# Side-chain changes in a nanobody designed against archaeal uS10

The target was the archaeal small ribosomal subunit protein uS10.

Target sequence: MGKARIKLIGRDPKELDEVSKQIVEIAKGTGVPISGPIPLPTKKLIVATRKTPCGDGSDTYEKWQMRIHKRLIEIGGDERTLRQIMRVKVPDTVKIEITIS

Starting nanobody, numbered sequentially rather than by an antibody scheme: DVQLVESGGGLVQPGGSLRLSCAASGFTSSLEEESWFRQAPGKEREFIGAIVIRKPLSYYAVSEKGRFTISRDNSKNTLYLQMNSLRPEDTAVYYCAARKRAEISTSEKDVDYWGQGTLVTVSS

The two are predicted to dock like this:
């Protein structure tokens, strides 16, 4: 009937891949069409902070980098399949966004 | 029982942004899902998106094309709707809704509690 786009968002690509596997297995088990998982572009957040200055006036900077990884899965819209996906146990560090058309 | 109170509506120019809030009070531990709907003049009420309380899961109707974002502050029992790139067709009364059971459903028939609505007008 419709389609569902499932976006997984997190900092740890291993966790994203584990959750992606569970979703794929559910979709295969219920027989809906499935596409993906497709890695989406990683979002890079960079923050430069000053390190402790030394007494001779030299300055150094520390670069902090955070990467936001994403995976996209498309499945055929099926209420039973989506309900099973909603019950997947997901670490707090992984966000699931579903777009229903 | 459960009461939902929306706030943050008002007049905004096209292209602008607005953040709506929905404060939940009462027996809120019974709730598993909160959502936003809207009703434009002369139209039926339509689903915008929902968040599952205490899980990192949200879902949206595709019509927003990513302009709207739902978030929740669980410590304040407050649901938010961030609306960006607003257009005149976004003019509507926006409603907060809650359900006792979390289901991936866009239907208003399964809503257990409704807020009173807050008017958003997008006009130059």
């Amino acid at each position: 009937m419709g389609k569902a786009r499932i976006k997984l968002i997190g900092r740890d690509p291993k966790e994203l891949d584990e959750v992606s596997k569970q979703i794929v297995e559910i979709a295969k088990g219920t027989g809906v069409p499935i596409s993906g998982p497709i890695p989406l572009p990683t979002k890079k957040l960079i923050v430069a902070t000053r390190k402790t200055p030394c007494g001779d006036g030299s300055d150094t900077y520390e670069k902090w980098q955070m990467r936001i990884h994403k995976r996209l899965i498309e499945i055929g819209g099926d209420e039973r399949t989506l309900r099973q996906i909603m019950r997947v146990k997901v670490p707090d560090t992984v966000k699931i966004e579903i777009t229903i058309s | 029982d459960v009461q939902l109170v929306e706030s943050g509506g008002g007049l905004v120019q096209p292209g602008g942004s607005l953040r709506l809030s929905c404060a939940a009070s009462g027996f809120t531990s019974s709730l598993e899902e909160e959502s936003w709907f809207r009703q434009a003049p002369g139209k039926e009420r339509e689903f915008i998106g929902a968040i599952v309380i205490r899980k990192p899961l949200s879902y949206y109707a595709v019509s927003e094309k990513g302009r709207f974002t739902i978030s929740r502050d669980n410590s304040k029992n407050t649901l938010y709707l961030q609306m960006n790139s607003l257009r005149p067709e976004d003019t509507a009364v926006y409603y907060c809704a809650a359900r006792k059971r979390a289901e991936i459903s866009t239907s208003e028939k399964d809503v257990d509690y409704w807020g009173q609505g807050t008017l958003v007008t997008v006009s130059s």

All structures and binding outcomes described here were computed predictions, not measurements.

## Step 1. Positions 58 and 104

The binder was changed from S to V at position 58 in CDR2 and from I to Q at position 104 in CDR3. S58 had formed backbone hydrogen bonds with target strand residues I96 and I98, while I104 had rested on target helix residues L82 and M86.

With these changes, the binder was predicted to grip the target far less well, and the starting design remained the reference, the best design so far. No reliable bound arrangement emerged. A polar amide may have suited the hydrophobic helix surface poorly, although the valine could also have contributed.

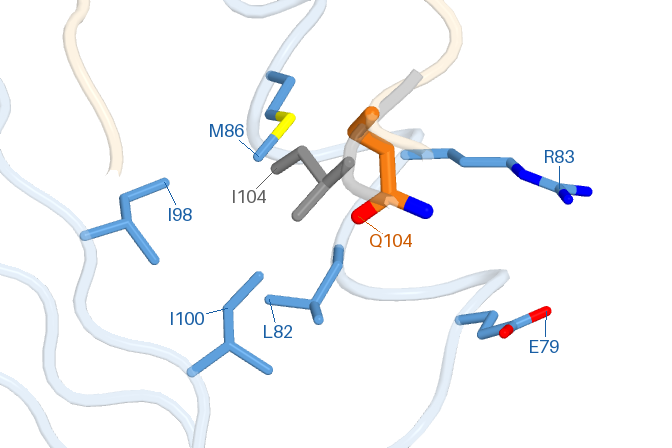
I to Q at binder position 104, with the old side chain in gray, the new one in orange and target residues, including L82 and M86, in blue. In every panel, a dashed line is a polar contact in that particular model; the description keeps to bonds found in a majority of the models.

## Step 2. Positions 58 and 104

The same binder residues, one paired with the target strand and the other lying on target L82 and M86, were changed from S to T at position 58 and I to F at position 104.

Predicted affinity improved, and this variant became the reference. T58 kept the backbone bonds, while F104 retained target L82 and M86 and added R83 and I100. The larger ring plausibly filled more of the space between helix and strand, but the two changes were not assessed separately.

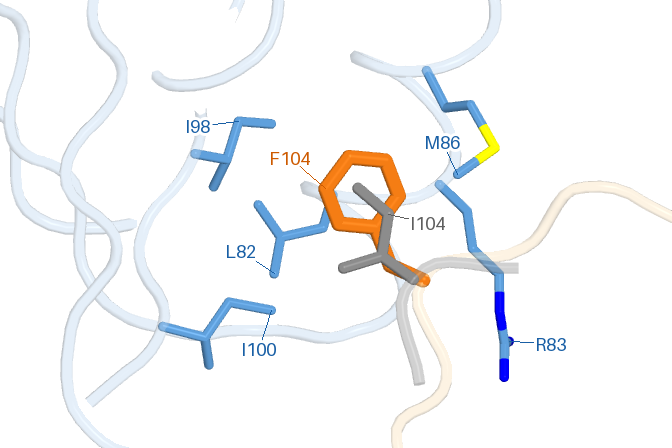
I to F at binder position 104, beside target L82, R83, M86 and I100.

## Step 3. Position 104

The change was F to K at position 104, where the binder's ring had contacted target L82, R83, M86 and I100.

This seemed to hurt predicted binding severely, and F104 was kept. The variant could not be placed on the target with confidence. Lysine probably failed to replace the ring's broad nonpolar surface, and would have brought a positive charge near target R83.

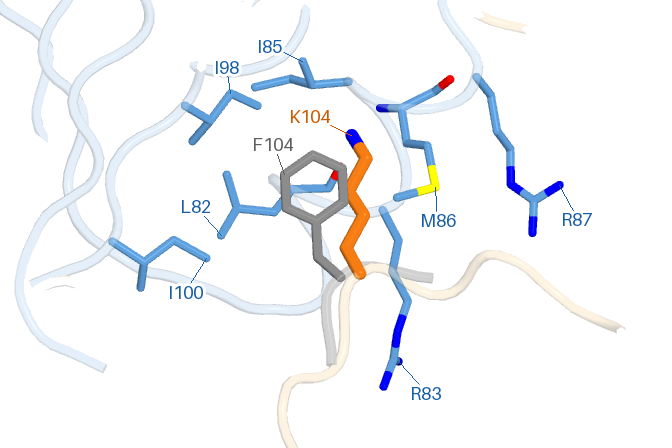
F to K at binder position 104, laid onto the earlier design's pose near target L82, R83, M86 and I100.

## Step 4. Positions 55 and 57

CDR2 received K to H at position 55 and L to R at position 57. Binder K55 had hydrogen-bonded to the backbone of target M86 and V88, and L57 had lain against target M86 and I96.

In the prediction, the double mutant looked like a large setback, and it was dropped. Its binding mode was uncertain. Histidine may have been too short to reach the backbone carbonyls, or arginine too polar for a hydrophobic site.

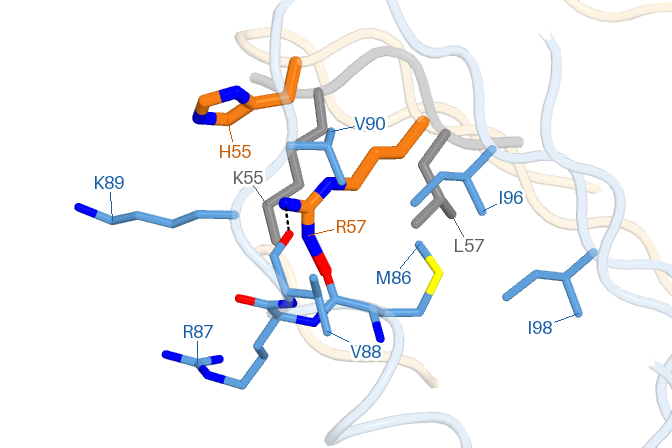
K to H at binder position 55 and L to R at position 57, near target M86, V88 and I96.

## Step 5. Positions 55, 57, 59 and 104

This step combined K to W at position 55, L to F at position 57, Y to L at position 59 and F to I at position 104. All four old residues had contacted target M86. Binder K55 had also reached target V88, L57 target I96, Y59 target I98, and F104 target L82, R83 and I100.

Relative to the reference, these changes made a far poorer predicted binder, and none was retained. Without a dependable model of the complex, the cause was unresolved. Loss of the lysine's hydrogen bonds and disturbed packing around target M86 were both plausible.

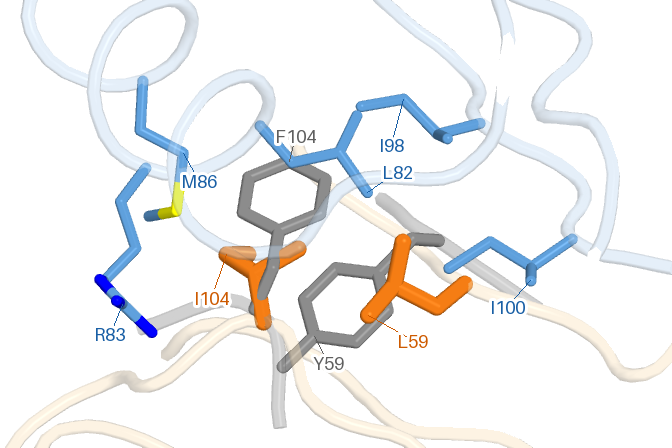
F to I at binder position 104 and Y to L at position 59, with target L82, M86, I98 and I100.

## Step 6. Position 58

The binder was changed from T to M at position 58. The threonine had engaged target I96 and I98 through its backbone.

With methionine, the binder was predicted to hold the target better, and it became the reference. The backbone bonds persisted, and the side chain now lay against target K95 and E97. A long, flexible side chain probably reached the nonpolar stems of these charged residues where threonine could not.

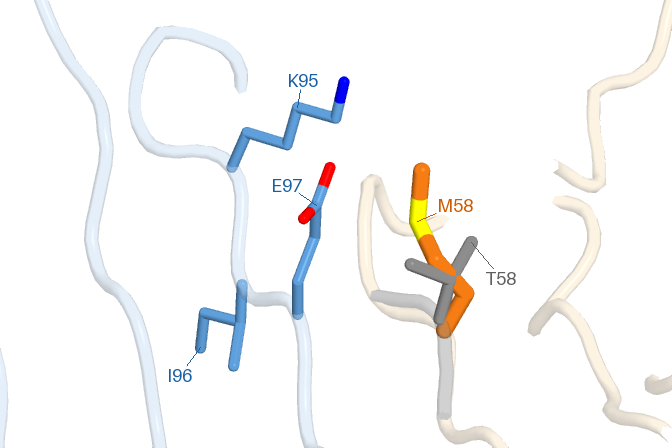
T to M at binder position 58, opposite target K95, I96 and E97.

## Step 7. Positions 57 and 59

The changes were L to I at position 57 and Y to F at position 59. Binder L57 had touched target M86 and I96, and Y59 had touched target M86, I98 and I100.

Computed affinity worsened, so the reference stood. I57 kept the leucine's partners, but F59 no longer met target M86. Binder K55 lost its bond to target V88, P56 shifted from target D92 to V90 and V94, and E103 gained a salt bridge with target R83. The losses may have outweighed the gains, though neither change could be blamed alone.

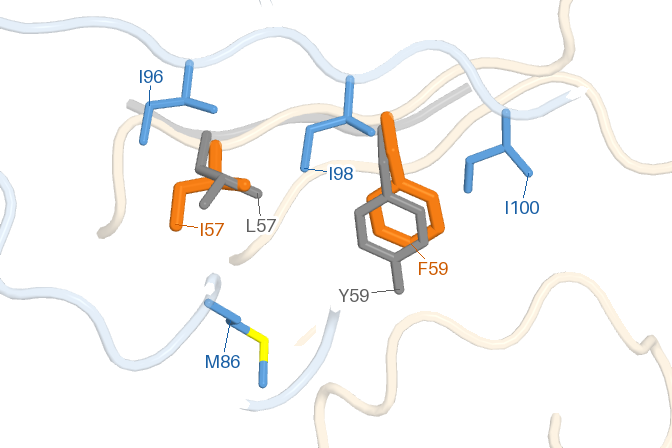
Y to F at binder position 59 and L to I at position 57, with target M86, I96, I98 and I100.

## Step 8. Positions 52, 57, 102 and 106

CDR2 received V to L at position 52 and L to I at position 57, and CDR3 received A to L at position 102 and T to M at position 106. Binder V52 and A102 had only grazed target M86, as T106 had target I100. L57 had contacted target M86 and I96.

The combination seemed to help predicted binding, and all four changes entered the reference. L52 now packed against target M86, I57 added target V90, and M106 settled on target I100, while L102 stayed peripheral. Binder K55 gained a bond to the backbone of target R87, P56 exchanged target D92 for V90 and V94, and Y59 lost target I100. Fuller hydrophobic coverage was a likely explanation, but no single change could be credited.

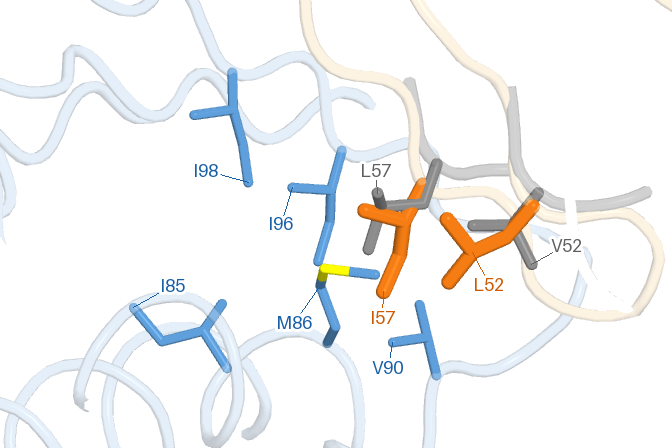
L to I at binder position 57 and V to L at position 52, near target M86, V90 and I96.

## Step 9. Position 56

The change was P to L at position 56 in CDR2. The proline had sat against target V90 and V94 and shared a backbone hydrogen bond with target I96.

This mutant looked much worse in the prediction and was discarded. L56 kept the backbone bond but contacted target K95 instead of the two valines, and binder Y59 regained target I100. Proline's compact ring probably fitted the valine patch better and may also have stiffened the loop.

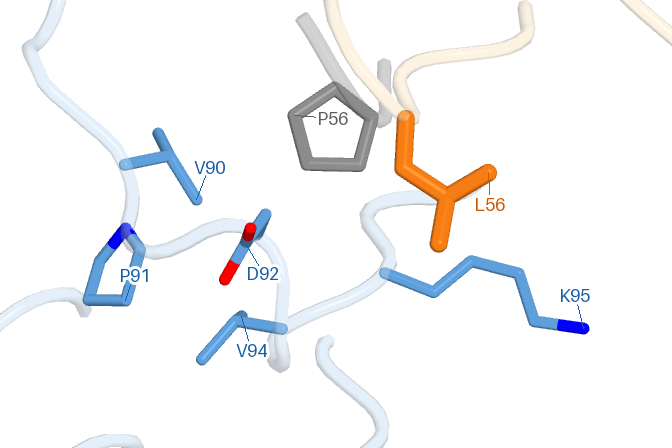
P to L at binder position 56, with target V90, V94 and K95.

## Step 10. Positions 52, 55, 57 and 103

The changes were L to F at position 52, K to Q at position 55, I to F at position 57 and E to V at position 103. Binder L52 had contacted target M86, K55 the backbone of target M86, R87 and V88, and I57 target M86, V90 and I96. E103 in CDR3 had only brushed target R83 and M86.

Compared with the reference, the result was a much weaker predicted binder, and it was not kept. No trustworthy pose was obtained. Two new rings may have crowded target M86, and glutamine lacked the lysine's charge and reach, but these effects could not be separated.

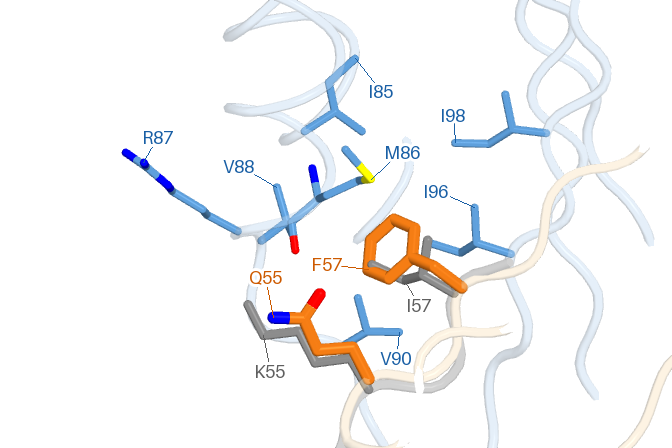
I to F at binder position 57 and K to Q at position 55, near target M86, R87, V88, V90 and I96.

## Step 11. Position 58

The binder was changed from M to Y at position 58. In the reference, methionine had touched target E97 while its backbone paired with target I96 and I98.

With tyrosine, the modelled grip was weaker, and M58 was retained. Y58 preserved the backbone bonds and contacted both K95 and E97 of the target, so the contacts did not explain the decline.

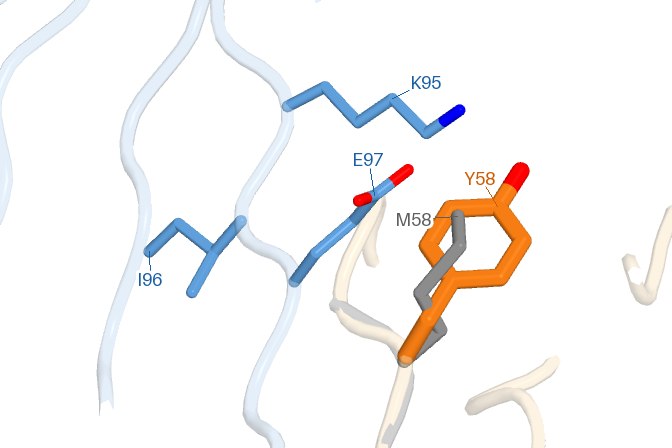
M to Y at binder position 58, opposite target K95, I96 and E97.

## Step 12. Position 55

The change was K to R at position 55, where the binder's lysine had hydrogen-bonded to the backbone of target M86, R87 and V88.

Predicted affinity fell, and K55 stayed. R55 rested against target R87 without those bonds. Binder I57 lost target V90, although L102 gained a backbone hydrogen bond to target R87. Positive charge alone appeared insufficient, perhaps because the clustered carbonyls suited a compact ammonium group better than a flat guanidinium.

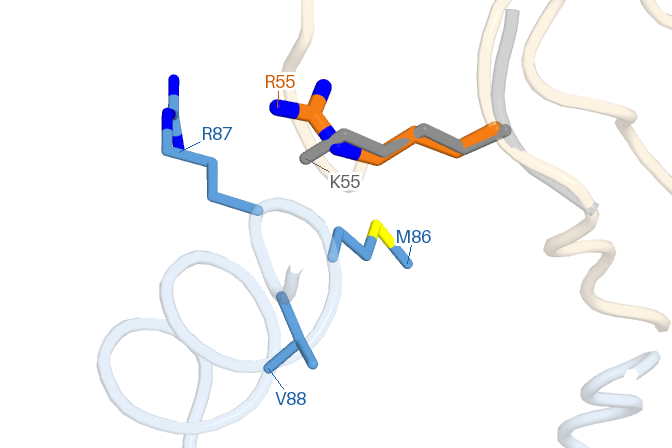
K to R at binder position 55, beside target M86, R87 and V88.

## Step 13. Position 57

This step introduced I to K at position 57. The binder's isoleucine had nestled among target M86, V90 and I96.

The change appeared to damage predicted binding heavily and was rejected. The model gave no confident placement. As with the earlier arginine, burying a charge among nonpolar side chains was a likely problem, and here no other change was involved.

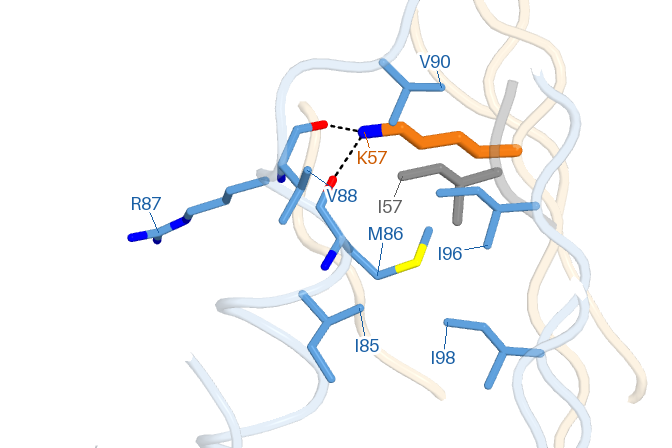
I to K at binder position 57, with target M86, V90 and I96.

## Step 14. Positions 102 and 104

CDR3 received L to V at position 102 and F to L at position 104. Binder L102 had scarcely reached target M86, whereas F104 had spanned target M1, E79, L82, R83, M86 and I100.

The double mutant looked like a major loss in predicted binding and was set aside. L104 kept only target L82, R83 and M86. Binder V102 and E103 gained backbone hydrogen bonds to target R83, I57 lost target V90, and Y59 traded target M86 for I100. Leucine's smaller footprint was a plausible cause, although it was not isolated.

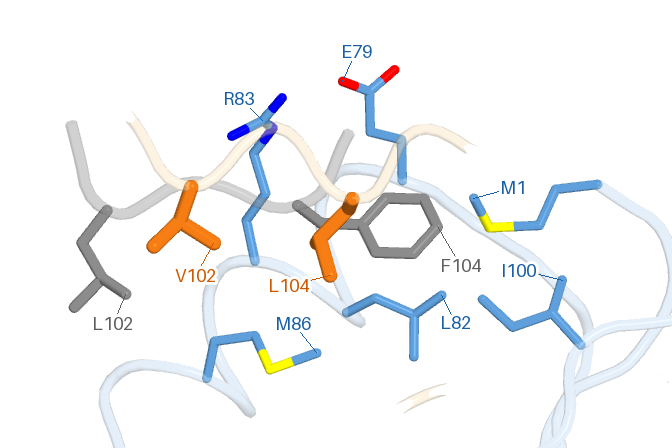
F to L at binder position 104 and L to V at position 102, with target M1, E79, L82, R83, M86 and I100.

## Step 15. Positions 56, 58, 59 and 104

The changes were P to D at position 56, M to Q at position 58, Y to S at position 59 and F to Y at position 104. Besides pairing with the target strand, binder P56 had touched target V90 and V94, and M58 target E97. Y59 had contacted target M86 and I98, and F104 had bridged the target helix and I100.

Against the reference, this made a far poorer binder by prediction, and it was not carried forward. The bound position was unresolved. Every change added polarity, which probably disfavored this largely hydrophobic site, but individual effects were unknown.

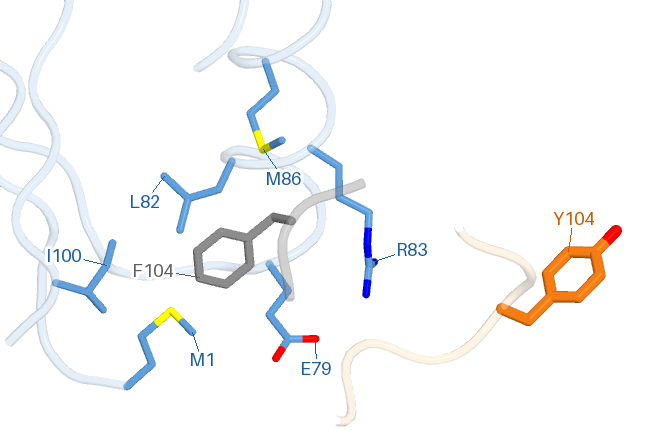
F to Y at binder position 104, laid onto the earlier design's pose near target E79, L82, M86 and I100.

## Step 16. Positions 57, 58, 104 and 106

Three starting residues were restored by I to L at position 57, M to S at position 58 and F to I at position 104, alongside M to I at position 106. Binder I57 had contacted target M86, V90 and I96, and M58 the target strand from I96 to I98. F104 had covered the target helix and, like M106, touched target I100.

With these changes, the binder was expected to grip far more weakly, and the reference was unchanged. No convincing complex was modelled. Reduced side-chain reach at positions 58, 104 and 106 may together have removed too much packing.

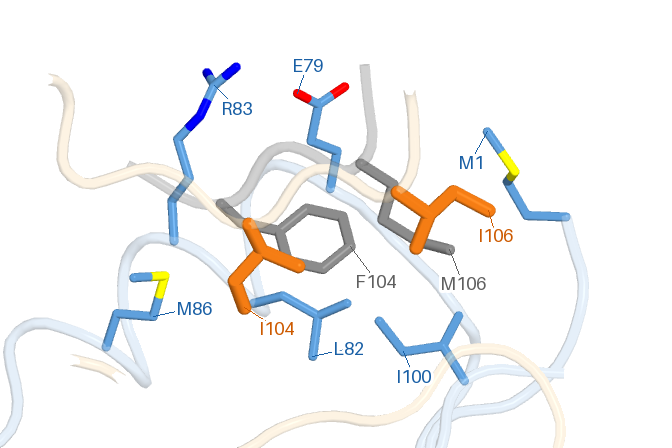
F to I at binder position 104 and M to I at position 106, near target L82, R83, M86 and I100.

## Final design and preferences of the target

The design from step 8 was the best overall, with a confidently modelled interface and far better predicted binding than the start. It carried L52, I57, M58, L102, F104 and M106 in place of the starting residues.

Final sequence: DVQLVESGGGLVQPGGSLRLSCAASGFTSSLEEESWFRQAPGKEREFIGAILIRKPIMYYAVSEKGRFTISRDNSKNTLYLQMNSLRPEDTAVYYCAARKRLEFSMSEKDVDYWGQGTLVTVSS

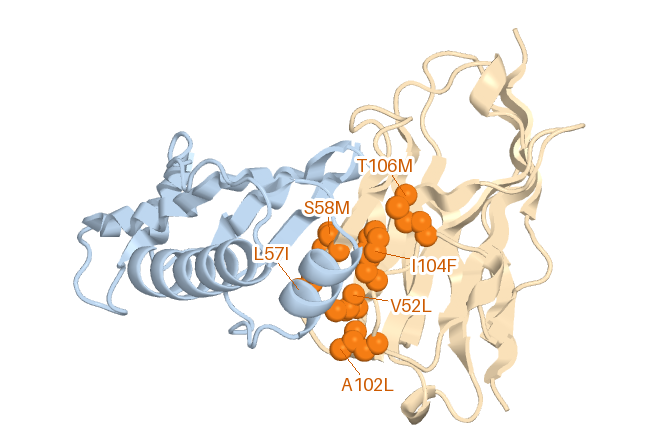
The whole final complex, with the target in pale blue, the binder in pale orange and side chains that differ from the start as orange spheres.

The predictions favored a binder that paired with the target's strand and covered the hydrophobic surface between that strand and the helix. Binder P56, M58 and framework residues Y60 and V62 supplied backbone bonds to target I96, I98 and I100. Binder L52, I57, Y59 and F104 surrounded target M86, and M106 covered target I100.

Single changes gave the clearest preferences in the binder: lysine over arginine at 55 for bonding to the target backbone, proline over leucine at 56, nonpolar isoleucine over lysine at 57, flexible methionine over threonine or tyrosine at 58, and phenylalanine over lysine at 104. Support for L52, Y59 and M106 came only from combined changes. The predictions disfavored positive charge at 57 or 104 and, less conclusively, combinations that shrank the side chain at 104, placed an aromatic ring at 57 or made the packing residues more polar.